# Editing a minibinder against a Planctomycetota cofactor biosynthesis protein

Our target was a dinitrogenase iron-molybdenum cofactor biosynthesis domain-containing protein from Planctomycetota. The site spread across several strands and the neighboring helices and loops, a surface rich in both acidic and basic side chains.

The target sequence, possibly one domain of the full protein: MRIAIPLSGGVFSAHFGRSDAVLLCEADPATRGVDRRRRLERPKMGCDALPAWLGELAVDVVVCGGMGAGAREGLARRNIRVSAGHVGDDLEAVIASFLDHPEGLPQTPCRHEDHEHHHCRH

The starting design, a minibinder of 70 residues: SASNFLFTPRSRARRIADARRFARRYRDQPELVRLAREMLRIARTARSPEEVGEFLDVRDRFFDILLAQP

Backbone model:
Amino acid sequence: MRIAIPLSGGVFSAHFGRSDAVLLCEADPATRGVDRRRRLERPKMGCDALPAWLGELAVDVVVCGGMGAGAREGLARRNIRVSAGHVGDDLEAVIASFLDHPEGLPQTPCRHEDHEHHHCRH
Amino acid sequence: SASNFLFTPRSRARRIADARRFARRYRDQPELVRLAREMLRIARTARSPEEVGEFLDVRDRFFDILLAQP
């Protein structure tokens, strides 16, 4: 399947909306095979256009740390699944995390920041 | 469970739909439309990992040309 891993400044971007590029690759969790890697600069466009752009690239899954509800909805309308909750700044570690948990990982809510940090940074 | 969620995509139908969309979108670019039509031919009959690999090889050539454009 083709997966998209958001990048910022050449490293994994935990937040999909802050990415300036994507790494595309073909990944197979059953064999742990990863090939056909390609890095693409994100075109100048509004955040609302990102799901459409990934659909034009034949993406099946977005691998991220966190993602806003609008992006999730736009991806869902295009039958692009989200594998969220991955952590790390090393692309190989993030890829390995995806191969271990293709559906994603439980995301920690930002509940212990309720008083001064009502907004989760993810 | 995790393999079923991500490993049984509607990938044949999705590969066909993508190839048709590429052929329509880039119909004014002879090299791109030729590769998109080749993708469509392969996607309609591909059943094995090797035949899917052939589809992916053509898709890679398609994107090599598309992304090399200004």

Every structure here was a computed model, and every binding outcome a prediction drawn from such models, with nothing measured.

At the start, the binder met the target through a loop near its N-terminus, helix 1 and helix 3. A script chose the edits, and each trial was built on and compared with the best design so far, which I'll call the reference.

## 1. p.Phe5His + p.Arg59Leu

The predicted interaction between the target and the p.Phe5His + p.Arg59Leu variant suffered badly. In the reference, the binder's loop residue Phe5 rested against target Glu103. Binder Arg59, on helix 3, formed a salt bridge with target Glu26 while lying against the like-charged target Arg2.

The variant could not be placed reliably, so we had no new contacts to inspect. Losing the salt bridge was a plausible cause, but the effects of the two edits could not be separated. The starting design remained the reference.

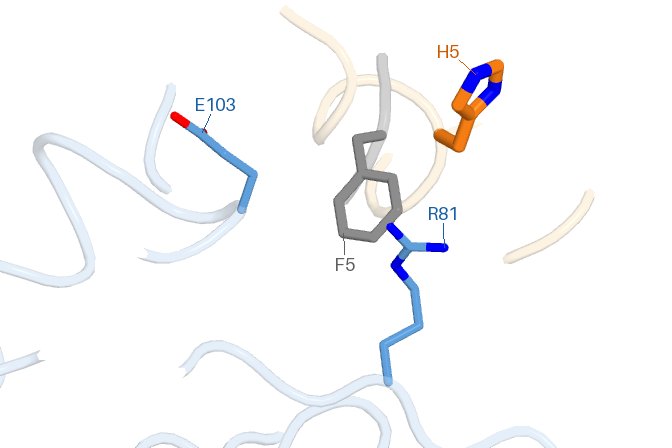
The p.Phe5His edit near target Arg81 and Glu103, with the old side chain in gray, the new one in orange and target residues in blue. In every panel, a dashed line is a polar contact in that particular model; a bond that most other predictions lack is treated as absent in the text.

## 2. p.Asp60Gln

Against the reference, p.Asp60Gln likely lost on predicted binding, and by a wide margin. The binder's Asp60, on helix 3, had made a salt bridge with target Arg36 and a backbone hydrogen bond to target Arg38. With glutamine, no trustworthy pose emerged. Glutamine is longer and neutral, which suggested that this arginine-rich patch needed a compact, negatively charged partner. The edit was dropped.

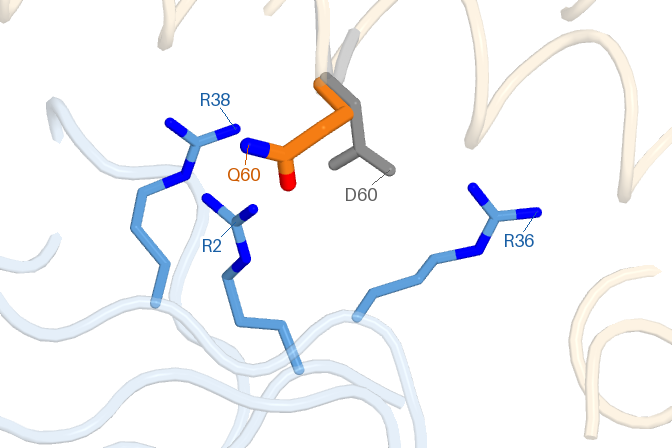
The p.Asp60Gln variant laid onto the earlier design's pose, with target Arg2, Arg36 and Arg38.

## 3. p.Leu56Glu

The bottom line on p.Leu56Glu was much poorer predicted binding. Binder Leu56, also on helix 3, had nestled against target Glu26 and Arg36, and the variant found no convincing placement. You might expect glutamate to pair with that arginine, but it would also bring a negative charge toward Glu26 and remove a nonpolar surface. Either could have done the damage, and leucine stayed.

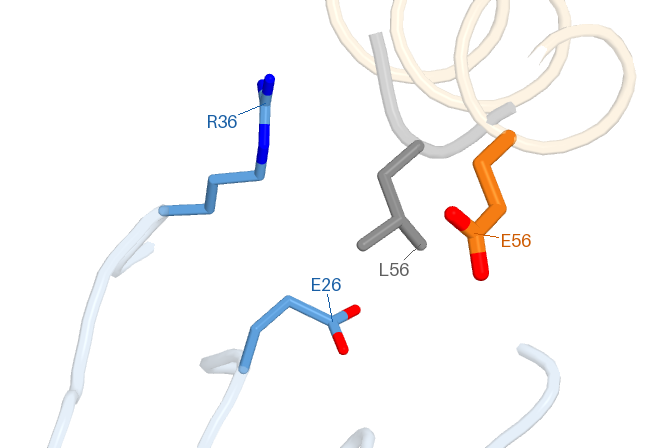
The p.Leu56Glu edit beside target Glu26 and Arg36.

## 4. p.Arg14Lys

The modeled grip of the p.Arg14Lys variant on the target tightened. On helix 1, binder Arg14 had hydrogen-bonded to the backbone of target Val59, Arg78 and Asn79 and formed a salt bridge with the target's Asp60. Lysine kept the Val59 bond and the bridge, and also settled against that aspartate.

Elsewhere, binder Arg10 gained contact with target Arg81 and binder Phe22 with target Ala58, while the binder's Leu6 and Phe7 gave up some packing. Perhaps the slimmer cation let the helix seat better, despite the hydrogen bonds it surrendered. This variant became the reference.

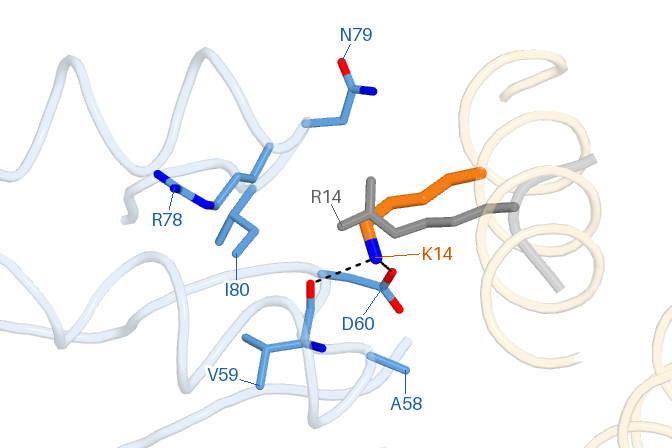
The p.Arg14Lys edit among target residues including Val59, Asp60, Arg78 and Asn79.

## 5. p.Phe5Leu

With p.Phe5Leu, the computed interaction with the target suffered. By now, the binder's Phe5 lay against target Met1, Arg81, Pro102 and Glu103. Leucine only grazed Arg81, and binder Arg10 lost its packing against that same residue. Being hydrophobic was apparently not enough here, and the broad, flat ring probably covered surface that leucine could not reach. Phenylalanine was retained.

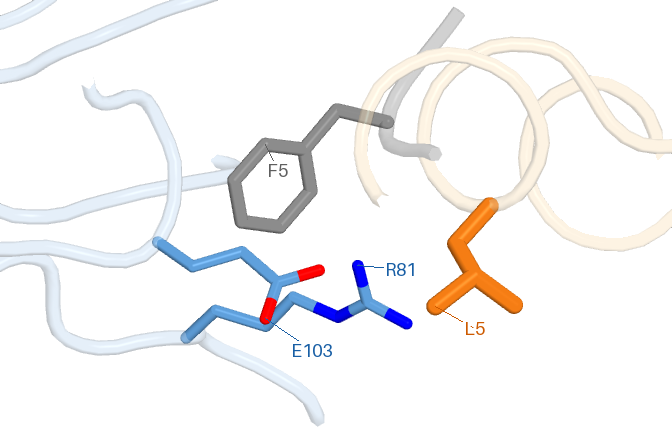
The p.Phe5Leu edit near target Arg81 and Glu103, with the old binder laid onto the new pose.

## 6. p.Ser3Ile

Set against the reference, p.Ser3Ile likely lost on modeled binding. In the binder's loop, Ser3 had just brushed target Pro29, and isoleucine made similarly faint contact with target Asp28. The binder's Asp60 even gained a salt bridge with target Arg2. The contacts did not explain this loss, and the edit was left behind.

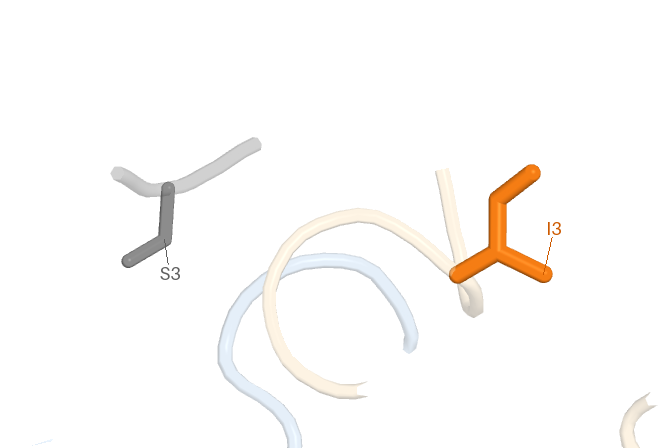
The p.Ser3Ile edit, with the old binder laid onto the new pose and no target residue close enough to draw.

## 7. p.Lys14Asn + p.Tyr26Phe

For p.Lys14Asn + p.Tyr26Phe, the bottom line was far poorer predicted binding. Binder Asn14 could still hydrogen-bond to target Asp60, but the lysine's salt bridge, its packing and its bond to the backbone of target Val59 were gone. Farther along helix 1, binder Tyr26 had only skimmed target Glu56, and phenylalanine made no lasting contact.

Lost charge and reach at position 14 seemed the likelier explanation, although neither edit was tested alone. Both were discarded.

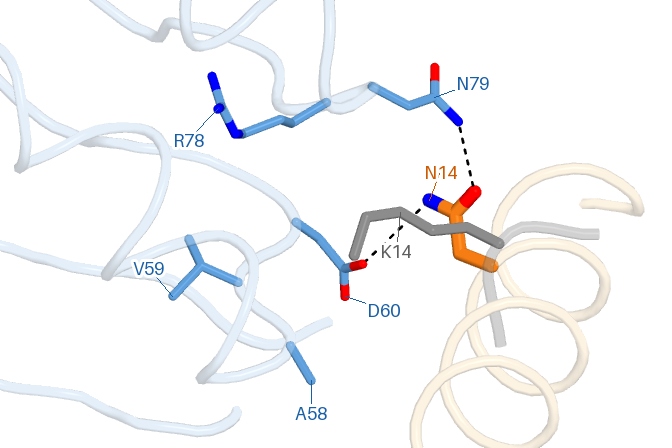
The p.Lys14Asn edit with target Ala58, Val59, Asp60, Arg78 and Asn79.

## 8. p.Leu56Arg

The predicted grip of the p.Leu56Arg variant loosened. The binder's new arginine lay against target Glu26 and formed a salt bridge with it, but gave up leucine's contact with target Arg36. Binder Lys14 also lost its packing against target Asp60.

We had now seen both charges fare worse at this position. With an acid and a base as neighbors, either charge probably met some repulsion, whereas neutral leucine could lie against both. The reference was unchanged.

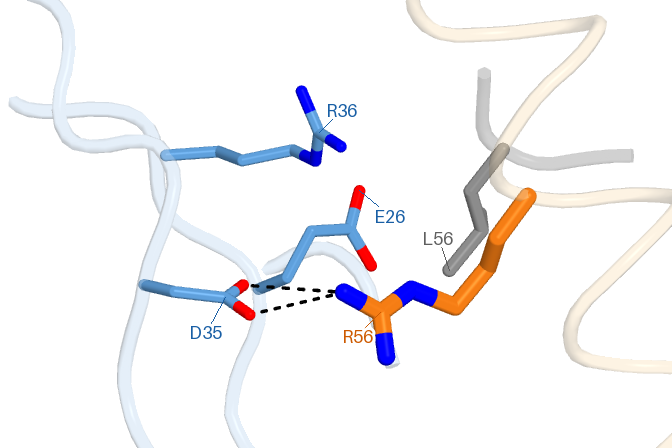
The p.Leu56Arg edit next to target Glu26, Asp35 and Arg36.

## 9. p.Gly53Glu + p.Arg59Leu

The modeled interaction between the target and the p.Gly53Glu + p.Arg59Leu variant suffered. On helix 3, binder Gly53 had hardly reached target Arg36. Glutamate gained a salt bridge and a backbone hydrogen bond there, but came close to the like-charged target Asp35. Meanwhile, binder Leu59 lost the arginine's bridge to target Glu26.

The pose shifted, and binder Lys14 lost its bond to target Val59. Both variants carrying Leu59 had now lost ground, which hinted at the value of Arg59 without isolating it. Neither edit was kept.

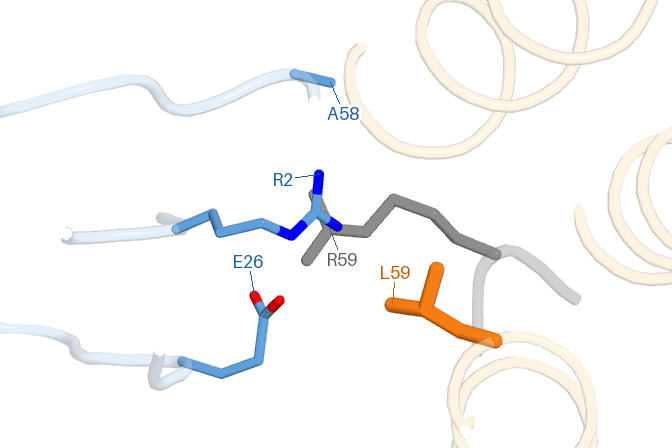
The p.Arg59Leu edit with target Arg2, Glu26 and Ala58.

## 10. p.Phe63Leu

Compared with the reference, p.Phe63Leu likely lost heavily on computed binding. From helix 3, binder Phe63 had pressed against target Glu56, Leu57 and Ala58, at the end of a target helix. With leucine, the binder's position became uncertain. The ring seemed to be a nonpolar anchor amid the charges, one that a smaller, branched side chain could not replace. Phe63 stayed.

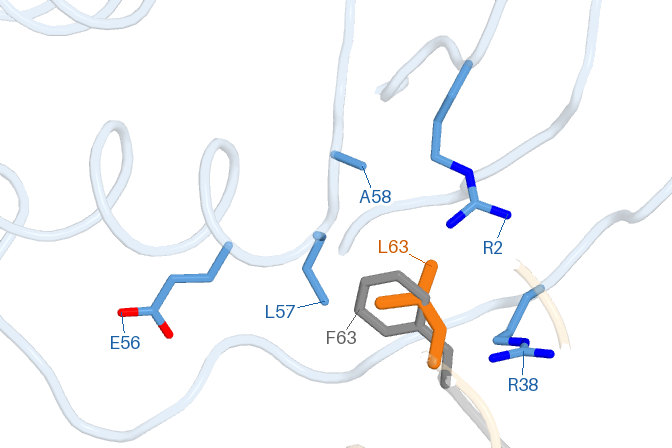
The p.Phe63Leu edit among target Arg2, Arg38, Glu56, Leu57 and Ala58.

## 11. p.Ser11Glu

The bottom line on p.Ser11Glu was greatly improved predicted binding. Binder Ser11, on helix 1, had made no consistent contact, while the longer glutamate reached target Met1. The pose shifted too: binder Asn4 gained a backbone hydrogen bond to target Thr31, and binder Phe5 moved onto target Glu26 and Ala27.

Notice that the new acid formed no salt bridge with the target. The gain may have come from its reach together with the reseating of the loop along a target strand. This variant, carrying Glu11 and Lys14, became the reference.

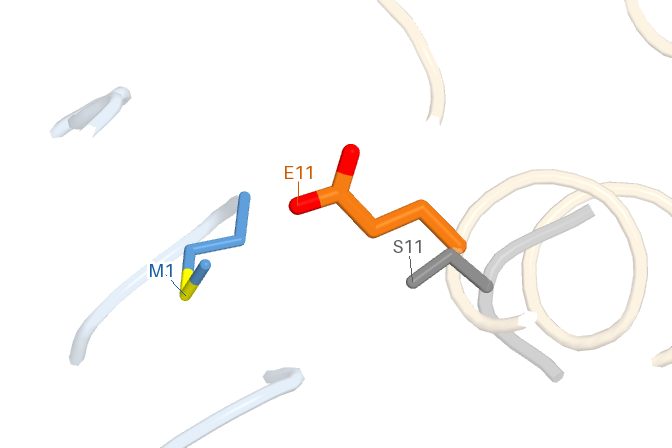
The p.Ser11Glu edit beside target Met1.

## 12. p.Ala17Arg

The expected grip of the p.Ala17Arg variant neither tightened nor loosened appreciably. Binder Ala17, on helix 1, had no regular partner on the target, and arginine merely brushed target Asn79. The extra length and charge apparently found little to do, so the reference kept alanine.

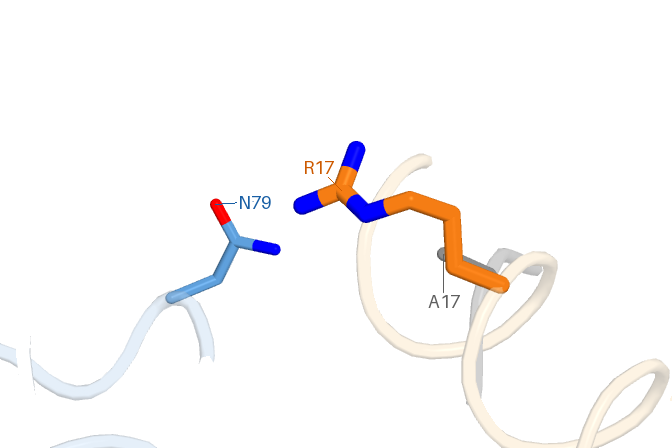
The p.Ala17Arg edit near target Asn79.

## 13. p.Phe22Leu

The predicted interaction between the target and the p.Phe22Leu variant was essentially unaffected. Binder Phe22, on helix 1, had leaned on target Ala58, whereas leucine only grazed target Glu56. Binder Asp18 picked up contact with Ala58, and binder Phe63 lost its contact with Glu56. These small exchanges may have balanced out, making this ring more dispensable than Phe63. The reference stood.

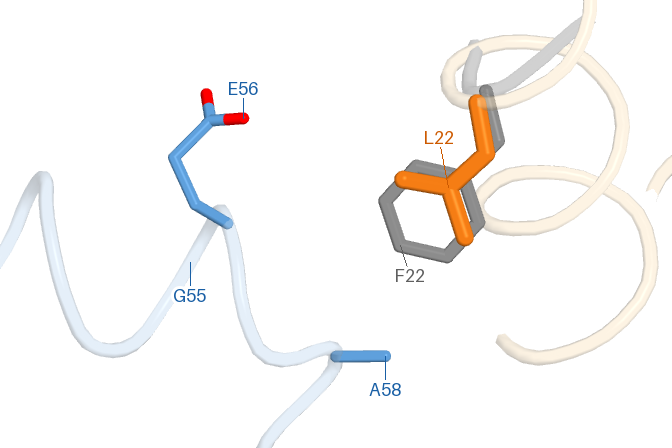
The p.Phe22Leu edit with target Gly55, Glu56 and Ala58.

## 14. p.Arg10Gln + p.Arg15Tyr

Against the reference, p.Arg10Gln + p.Arg15Tyr likely lost on predicted binding. Both sat on helix 1. Binder Arg10 had lain against target Arg81 despite their like charges, and glutamine let that contact go. Binder Arg15 had formed salt bridges with target Glu26 and Asp60, while tyrosine offered a hydrogen bond and packing to Asp60 alone.

Binder Asn4 also lost its bond to target Thr31. Removing a cation from between acidic residues may have been costly, though the blame could not be assigned to either edit. The pair was dropped.

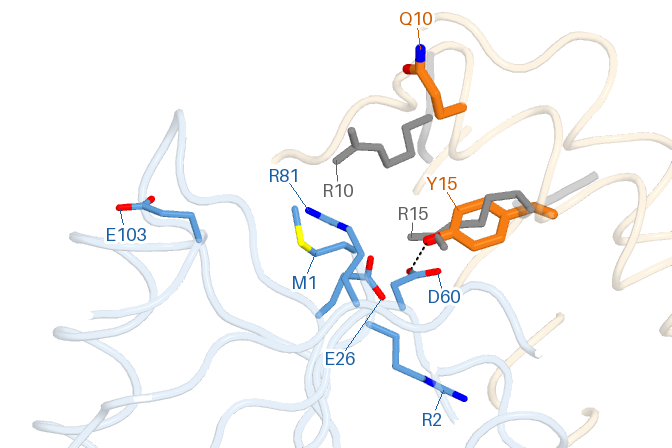
The p.Arg10Gln + p.Arg15Tyr edits among target residues including Glu26, Asp60 and Arg81.

## 15. p.Asn4Arg

The verdict on p.Asn4Arg was that computed binding stayed about the same. Asparagine and arginine at this binder loop position both made a backbone hydrogen bond to target Thr31. A bond made through the main chain can survive a change of side chain, which probably accounted for the tie. Asn4 remained.

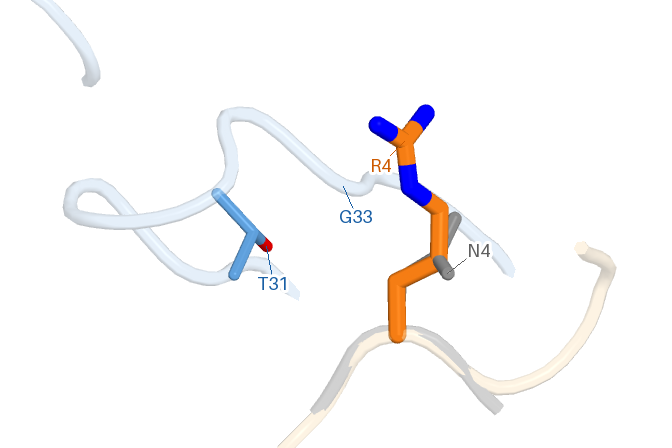
The p.Asn4Arg edit near target Thr31 and Gly33.

## 16. p.Phe7Met + p.Glu54Arg

The modeled grip of the p.Phe7Met + p.Glu54Arg variant tightened. Neither binder position, 7 in the loop or 54 on helix 3, held a persistent target contact before or after. However, binder Leu6 gained a backbone hydrogen bond to target Asp28 and contact with target Thr31, while binder Arg15 lost its bridge to target Asp60.

The benefit was presumably indirect, perhaps a better-seated loop, and the contacts did not reveal which edit was responsible. Both were carried into the new reference.

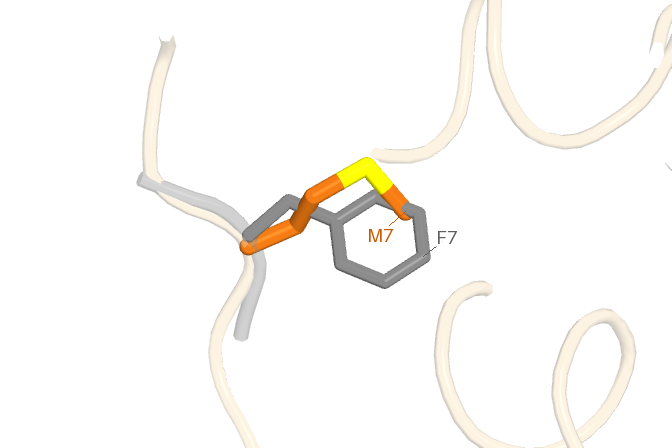
The p.Phe7Met edit, with no target residue near enough to be drawn.

## 17. p.Phe5Tyr + p.Asp18Ala

With p.Phe5Tyr + p.Asp18Ala, the predicted interaction suffered severely. Binder Phe5 had been lying across target Glu26 to Asp28 and Gly33 to Asp35. Tyrosine made only glancing contact with target Asp28 and Thr31, and binder Leu6 lost its hold on those residues.

On helix 1, replacing binder Asp18 removed a like charge near target Asp60, which would ordinarily seem helpful. Suspicion therefore fell on a poor fit for tyrosine's hydroxyl, although the paired edits left this unproven. Neither was adopted.

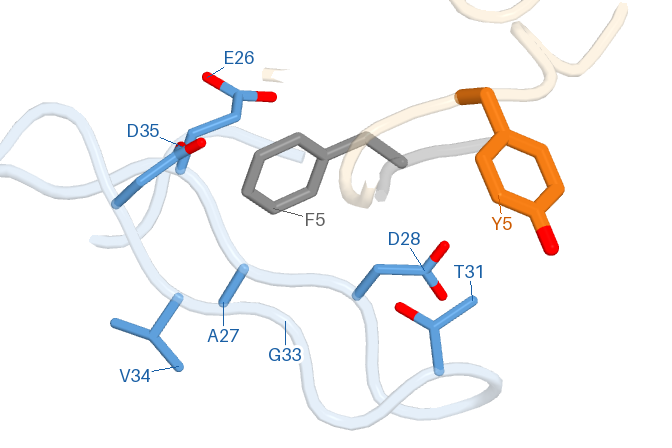
The p.Phe5Tyr edit among target residues including Glu26, Asp28, Thr31 and Val34.

## 18. p.Asp57Met

Against the reference, p.Asp57Met likely tied on predicted binding. Binder Asp57, on helix 3, had formed a salt bridge with target Arg36, which methionine scarcely reached. Elsewhere, binder Arg21 gained a bridge to target Glu56. That gain, or the continued pairing of binder Asp60 with target Arg36, may have cushioned the loss. The reference kept aspartate.

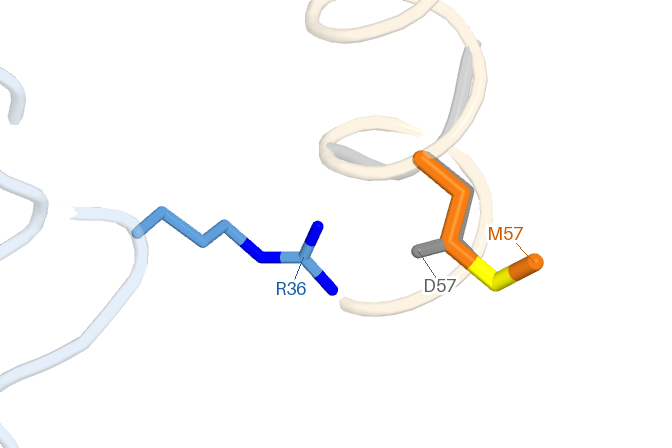
The p.Asp57Met edit beside target Arg36.

## What this target wanted from a binder

The best design overall came from trial 16 and carried p.Phe7Met + p.Ser11Glu + p.Arg14Lys + p.Glu54Arg. It was predicted to bind far better than the starting design, and its interface was modeled with confidence.

Its sequence: SASNFLMTPRERAKRIADARRFARRYRDQPELVRLAREMLRIARTARSPEEVGRFLDVRDRFFDILLAQP

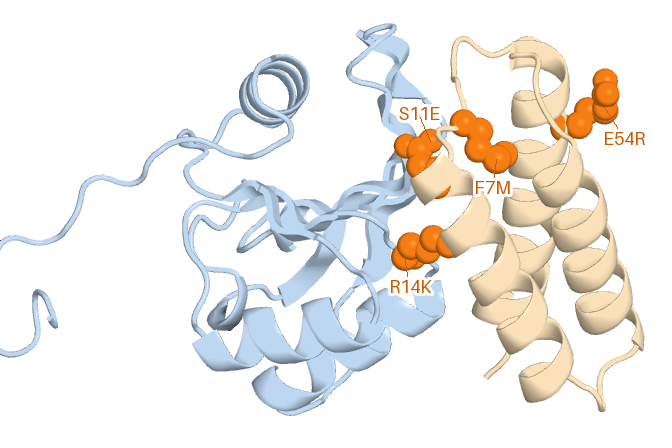
The whole final complex, with the target in pale blue, the binder in pale orange and the side chains that differ from the start as orange spheres.

On the binder's helix 3, the predictions favored neutral Leu56 between target Glu26 and Arg36, acidic Asp60 paired with target Arg36, and aromatic Phe63 against target Glu56 to Ala58. They also seemed to favor binder Arg59 facing target Glu26, though that evidence came only from paired edits.

On helix 1, they favored Glu11 reaching target Met1, and Lys14 engaging target Asp60 and the backbone of target Val59. In the binder's loop, they preferred phenylalanine at position 5 and serine over isoleucine at position 3. Met7 and Arg54 were supported only as a pair, while binder positions 4, 17, 22 and 57 tolerated the replacements tried.

The predictions argued against putting either charge at binder position 56, neutralizing position 60, or shrinking the rings at 5 and 63 to leucine. More tentatively, they argued against stripping positive charge from helix 1. What they favored overall was well-seated nonpolar side chains flanked by matched charges, and a new salt bridge did not make up for disturbing that arrangement.